How does a nanobody hold a small surface where exposed charges lie beside greasy side chains? It must pair the charges, cover the hydrocarbon and satisfy the backbone hydrogen-bonding groups along a strand. The target here is a TubC N-terminal docking domain-containing protein from Pseudomonadota.

Target: MNAIEIIKELRGQNFTVKADGDYLELSPPEKITDELINRLKKHKPAIIAELKREERRNKVLAILADNPSTSRAIIADVDSDPDNVILTIAIRDQYSFEMTIPKAKYDAFILLELIEKGSLQ

Starting nanobody: QVQLQESGGGLVQAGGSLRLSCTYSGQSFSTTNMGWFRQAPGKERETVATIRAYGGSTQYADAVKGRFTISRDNAKDTVYLEMNSLKPEDTAVYYCASGSPRRVDYVPDNWGQGTQVTVSS

Predicted structure:
């Protein structure tokens, strides 16, 4: 069972699922059992990574929602990975995706060009 | 602000018993996960026992299973560690800690100052 399926299952059981740094949080806490904790233990890093991916996707989609004339949006996450920058790109009414760029090869002008192309009307 | 105060430590002969107490001052003891940790000289701090706020589910380190019992009294905002069949290797500073009930892993947010337990042969 992959991280996406686990998150979906938990939300179907009426859990709120959040990442707080490297920690997985569930609400309401009174529903957390030892069986659940043991089942989640080996999946925790993957679940946290997927929750952070959802947050990035929601942020970039919010940019499109707030700017109706923009066809593309991009955000950069420089904090979640010490060695990489994570770019999240959304194309209006189509799809979103992520790219990972090593920080040693990160070029701010390349990022600005992607943002400008996303802003062209 | 959360404050934790341990008591009940001391010197005891091998095979003896001690009861540690930890008083919690702050908001919402009844909804807070509690735990006991210990640190022997030259060693890293290790989990001894934890007790969840909801359902009272407990976890124990393998080294203390069957000998130690964690419990809580929400009316007195106090957590206890009953230590029986004590061994010289149980000699350590014992710390009370509190943590968020929402976290899947027990992660201490607050620590007491510790109480010394010494088990002589």
């Amino acid at each position: 069972m992959n991280a996406i399926e686990i998150i979906k299952e938990l939300r179907g059981q009426n859990f709120t699922v959040k990442a707080d740094g490297d920690y997985l949080e569930l609400s309401p806490p009174e529903k957390i059992t030892d069986e659940l904790i043991n089942r989640l233990k080996k999946h925790k890093p993957a679940i946290i990574a997927e929750l952070k991916r959802e947050e990035r996707r929601n942020k970039v989609l919010a940019i499109l929602a707030d700017n109706p004339s923009t066809s593309r949006a991009i955000i950069a996450d420089v904090d979640s990975d010490p060695d990489n920058v994570i770019l999240t790109i959304a194309i209006r009414d189509q799809y979103s995706f992520e790219m990972t760029i090593p920080k040693a090869k990160y070029d701010a002008f390349i990022l600005l060009e992607l943002i400008e192309k996303g802003s062209l009307q | 602000q959360v404050q934790l105060q341990e008591s009940g430590g001391g010197l005891v002969q091998a095979g003896g018993s001690l009861r540690l107490s930890c008083t919690y001052s702050g908001q919402s003891f009844s909804t807070t996960n509690m735990g006991w940790f210990r640190q022997a000289p030259g060693k890293e701090r290790e989990t001894v026992a934890t007790i969840r706020a909801y359902g009272g589910s407990t976890q124990y380190a393998d080294a203390v299973k069957g000998r130690f019992t964690i419990s809580r009294d929400n009316a007195k905002d106090t957590v206890y560690l009953e230590m029986n069949s004590l061994k010289p290797e149980d000699t350590a500073v014992y710390y009370c800690a509190s943590g968020s009930p929402r976290r899947v892993d027990y992660v201490p947010d607050n620590w007491g100052q510790g109480t010394q337990v010494t088990v002589s042969s």

Every structure and binding outcome below comes from computational prediction, not measurement. Numbering runs sequentially along each chain, without an antibody scheme.

Initially, the binder's CDR3 loop hydrogen-bonds to the backbone of target L24 and L26 and forms salt bridges with target D20, E25 and K44. CDR2 meets target P29, E30, D34 and I37. Each round makes substitutions in the binder and is compared with the reference, the best design so far.

## Round 1

Q: Is predicted binding impaired by R103Y+V104I?

A: No, it is enhanced, and this becomes the reference. Y103 trades arginine's salt bridges to target D20 and E25 for a hydrogen bond to D20, while lying against D20, Y23 and E25. I104 keeps the backbone bond to target L24 and reaches L40 and K44 in place of I37. Fuller packing may explain the gain, but neither substitution is isolated.

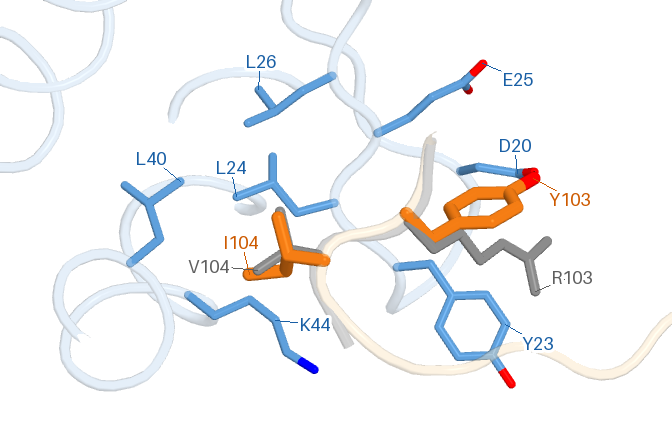
R103Y+V104I near target D20, Y23, E25 and L40, with old side chains gray, new ones orange and target residues blue. Throughout, dashed lines are the polar contacts of just the one model drawn; only those that persist from model to model count as bonds in the text.

## Round 2

Q: Does V107S hurt or help predicted binding?

A: It hurts badly. Serine still touches target Y23, but binder R102 loses its salt bridge to E25. A small polar group probably covers the aromatic ring less well than valine.

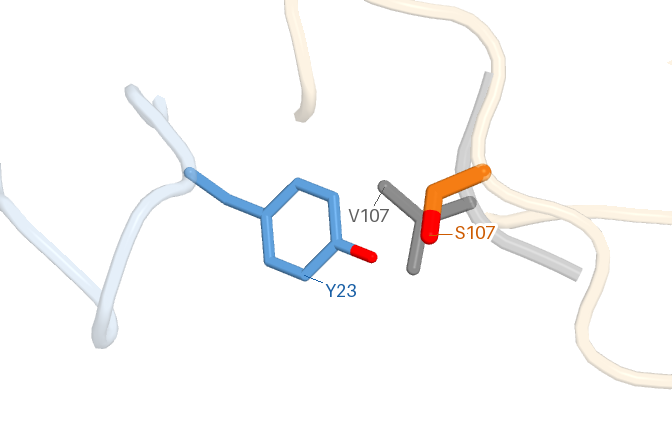
V107S beside target Y23.

## Round 3

Q: Does Y54K give better predicted affinity than the reference?

A: No, poorer. In CDR2, tyrosine rests on target P29 and E30, whereas lysine retains only E30 and forms no salt bridge. Losing the ring against proline is a plausible cost.

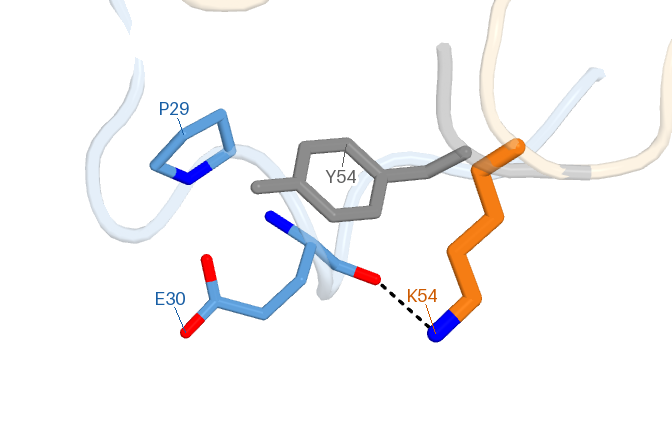
Y54K with target P29 and E30.

## Round 4

Q: What does V107G do to the modelled interaction?

A: It loosens it greatly, leaving no reliable binding arrangement. Glycine removes the side chain that meets target Y23 and may also make CDR3 too flexible.

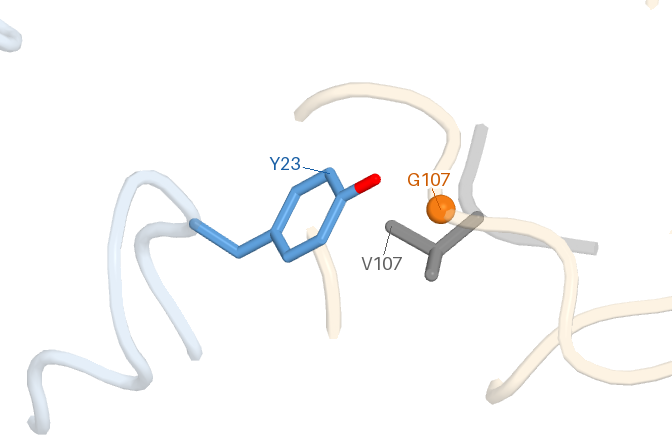
V107G beside target Y23.

## Round 5

Q: Is predicted binding gained or reduced with T31K+R102G+D105E+V107K?

A: Gained, and all four carry forward. K107 keeps valine's contact with target Y23 and adds a salt bridge to D20. The longer E105 still pairs with target K44 and now lies against K41. G102 gives up arginine's salt bridge to target E25 but retains the backbone bond to L26, while binder Y103 gains a hydrogen bond to E25. Position 31, in CDR1, makes no consistent contact before or after. The credit cannot be divided.

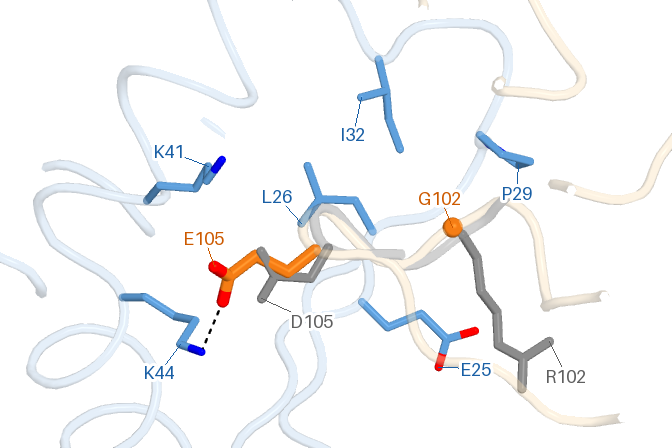
R102G and D105E among target E25, L26, K41 and K44.

## Round 6

Q: Is predicted binding impaired by R52Y+I104F+Y106W+K107W?

A: Yes, severely, and no dependable complex emerges. The reference has R52 against target I37, I104 among L24, L40, K41 and K44, and K107 paired with D20; Y106 only grazes Y23. Four larger rings may crowd the site, and tryptophan cannot replace lysine's charge.

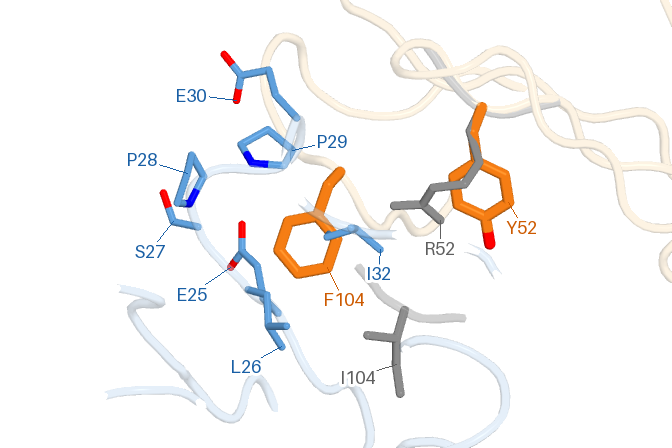
I104F and R52Y, with the variant laid onto the earlier pose, near target E25, L26, P29 and E30.

## Round 7

Q: Does R52Y+Y54F+Y103W+I104L hurt or help predicted binding?

A: It hurts greatly, with the binder's placement left uncertain. Y103W removes the hydroxyl available to target D20 and E25, I104L reshapes the side chain by L40, and both CDR2 substitutions alter helix contacts. Any of them could be responsible.

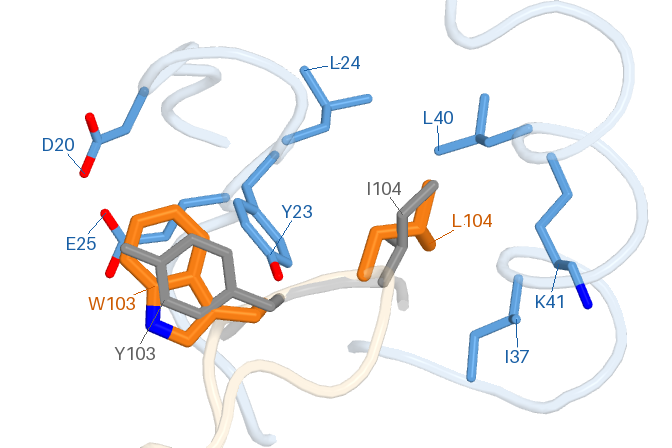
I104L and Y103W with target D20, Y23, E25 and L40.

## Round 8

Q: Does Y103R give better predicted affinity than the reference?

A: No, far poorer. Arginine replaces tyrosine's hydrogen bonds to target D20 and E25 with salt bridges, but binder K107 loses its own bridge to D20. The two cations may compete, whereas neutral tyrosine can share that acid.

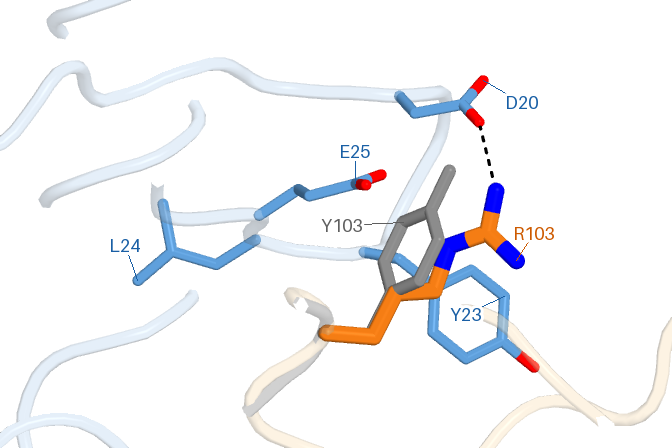
Y103R with target D20, Y23, L24 and E25.

## Round 9

Q: What does R52L+Y54V do to the modelled interaction?

A: It loosens it sharply. Position 52 leaves target I37 and just brushes K41, while position 54 moves from P29 and E30 to T33, D34 and I37. Binder S57 loses its hydrogen bond to D34. The shorter side chains appear to let CDR2 shift.

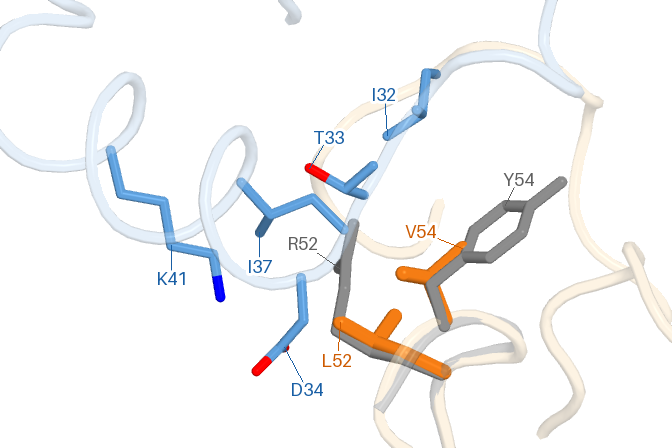
Y54V and R52L near target T33, D34, I37 and K41, with the old binder laid onto the new pose.

## Round 10

Q: Is predicted binding gained or reduced with Y54L+G102L?

A: Much reduced. L54 still meets target P29 and E30, and L102 keeps the backbone bond to L26 while adding contact with S27 and P29. These contacts do not explain the drop.

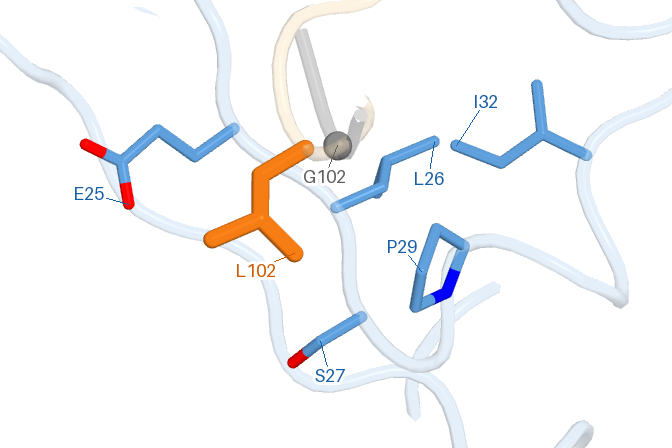
G102L near target L26, S27 and P29.

## Round 11

Q: Is predicted binding impaired by E105Y?

A: Yes, heavily. Tyrosine still lies against target K41 and K44, but the salt bridge to K44 disappears, as does the hydrogen bond from binder Y103 to E25. Packing alone seems a poor replacement for charge here.

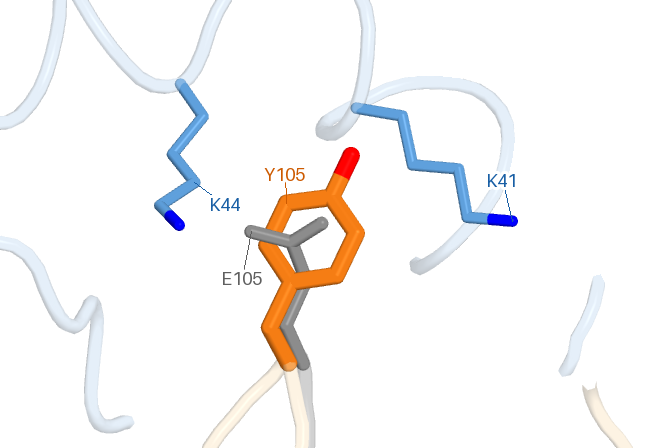
E105Y with target K41 and K44.

## Round 12

Q: Does Y106F hurt or help predicted binding?

A: It helps, giving a new reference. Either ring only skims target Y23, so direct contacts do not reveal why losing the hydroxyl is favorable. An effect on CDR3 shape is possible.

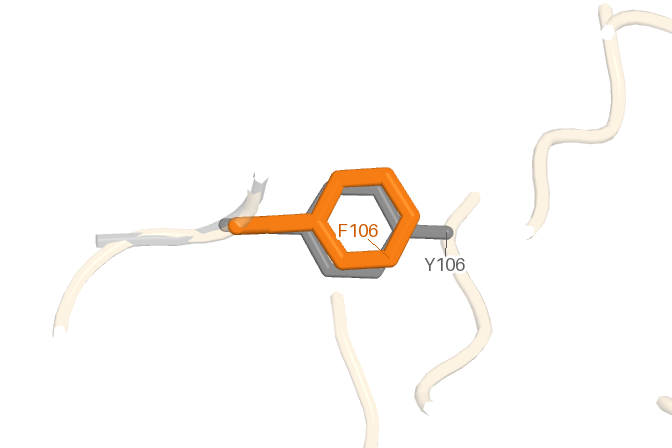
Y106F, with no target residue close enough to draw.

## Round 13

Q: Does Y54R+P101Q give better predicted affinity than the reference?

A: No, poorer. R54 keeps target E30 but loses P29, as lysine does. Q101 preserves proline's contact with target P29, though it may relax the loop. Their effects are not separated.

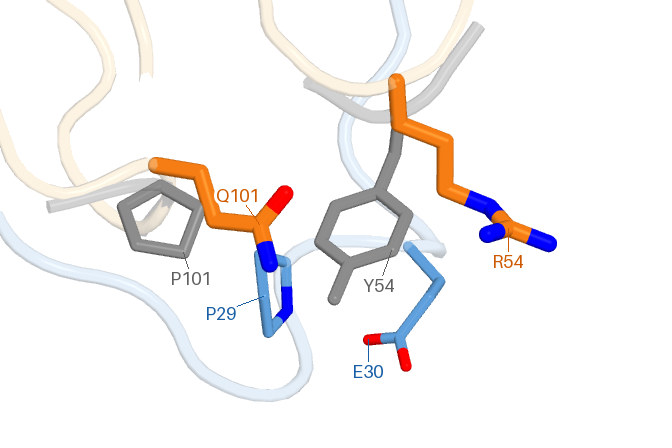
Y54R+P101Q with target P29 and E30.

## Round 14

Q: What does F106W do to the modelled interaction?

A: It loosens it. Tryptophan, like phenylalanine, hardly reaches target Y23, so the contacts offer no explanation. The bigger ring may fit less well within the binder.

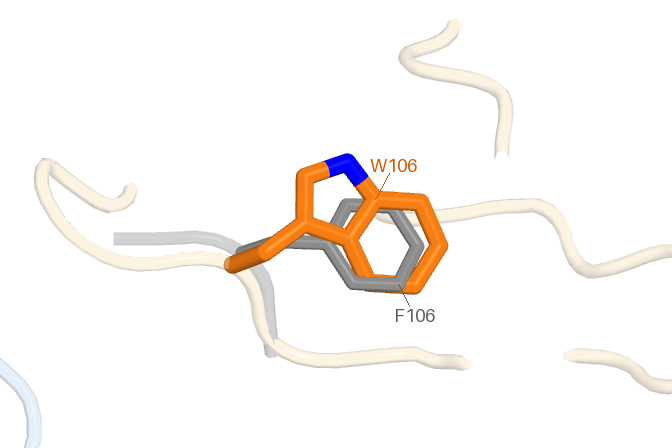
F106W, with no target residue near enough to show.

## Round 15

Q: Is predicted binding gained or reduced with R52E+G102P?

A: Greatly reduced, with no trustworthy pose. Proline lacks an amide hydrogen and restricts the backbone, which could disrupt position 102's bond to target L26. R52E also reverses the charge beside target I37, so the cause is unresolved.

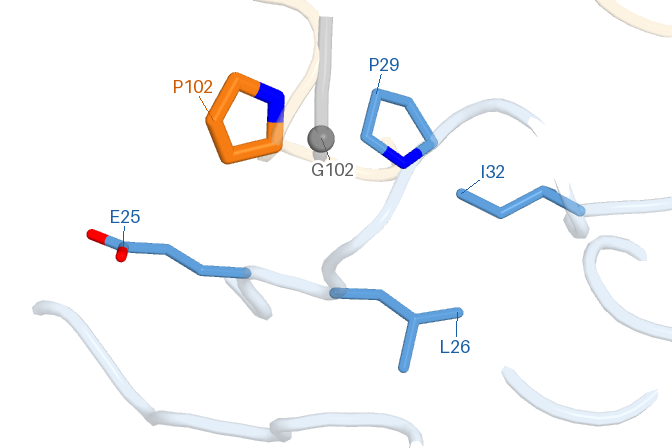
G102P near target E25, L26 and P29.

## Round 16

Q: Is predicted binding impaired by F106G+K107G?

A: Yes, markedly. Position 107 loses its salt bridge to target D20 and most of its contact with Y23, and binder S100 replaces Y103 in hydrogen-bonding to E25. Position 106 remains marginal to the interface, but adjacent glycines may slacken the loop.

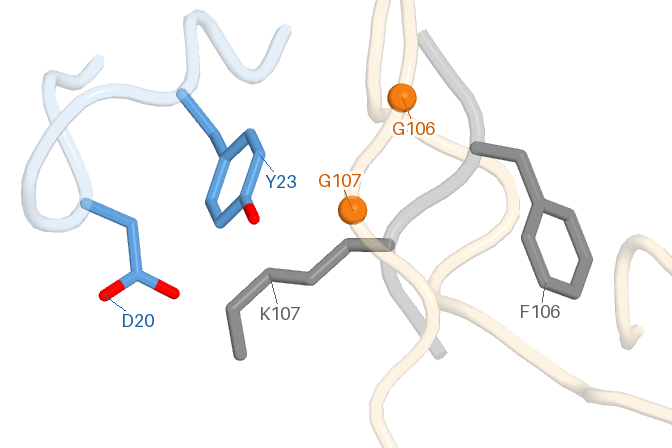
F106G+K107G with target D20 and Y23.

## Round 17

Q: Does Y54R+G102L hurt or help predicted binding?

A: It hurts. R54 again misses target P29, while L102 adds contact with S27 and P29 and keeps its backbone bond to L26. That extra packing apparently brings no net benefit in this pairing.

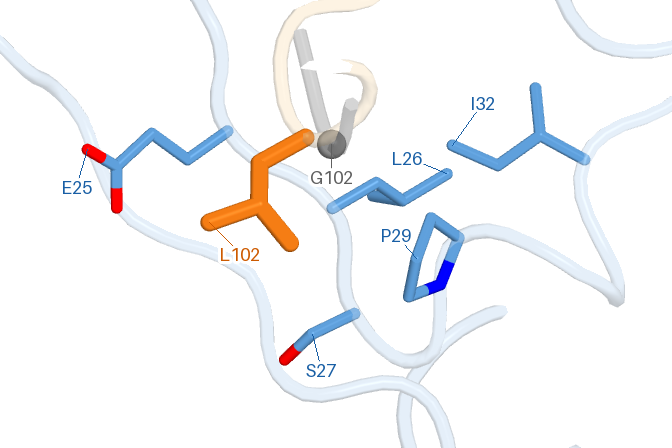
G102L beside target L26, S27 and P29.

## What the target favors

The best design comes from round 12 and carries T31K+R102G+R103Y+V104I+D105E+Y106F+V107K. It is predicted to bind far better than the start, with a confidently modelled interface.

Final nanobody: QVQLQESGGGLVQAGGSLRLSCTYSGQSFSKTNMGWFRQAPGKERETVATIRAYGGSTQYADAVKGRFTISRDNAKDTVYLEMNSLKPEDTAVYYCASGSPGYIEFKPDNWGQGTQVTVSS

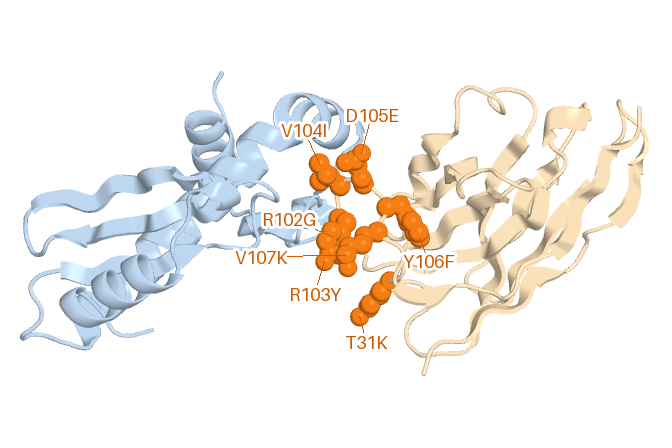
The final complex, with the target pale blue, the binder pale orange and side chains that differ from the start as orange spheres.

The predictions favor a CDR3 whose backbone at 102 and 104 bonds to target L26 and L24. Glycine suffices at 102, and isoleucine at 104 fits among target L24, L26, I37, L40 and K41. Tyrosine at 103 serves target D20, Y23 and E25, alongside lysine at 107, which pairs with D20 and covers Y23. Position 105 favors an acid facing target K44. At 106, phenylalanine beats tyrosine and tryptophan despite scant contact.

In CDR2, the favored designs keep R52 against target I37, Y54 on P29 and E30, and S57 bonded to D34, although 52 is never varied alone and 57 never varied at all.

The predictions argue against serine or glycine at 107, arginine at 103 beside K107, tyrosine in place of the acid at 105, and a basic residue at 54. With less certainty about individual causes, they also discourage leucine or proline at 102 and adding several bulky rings at once.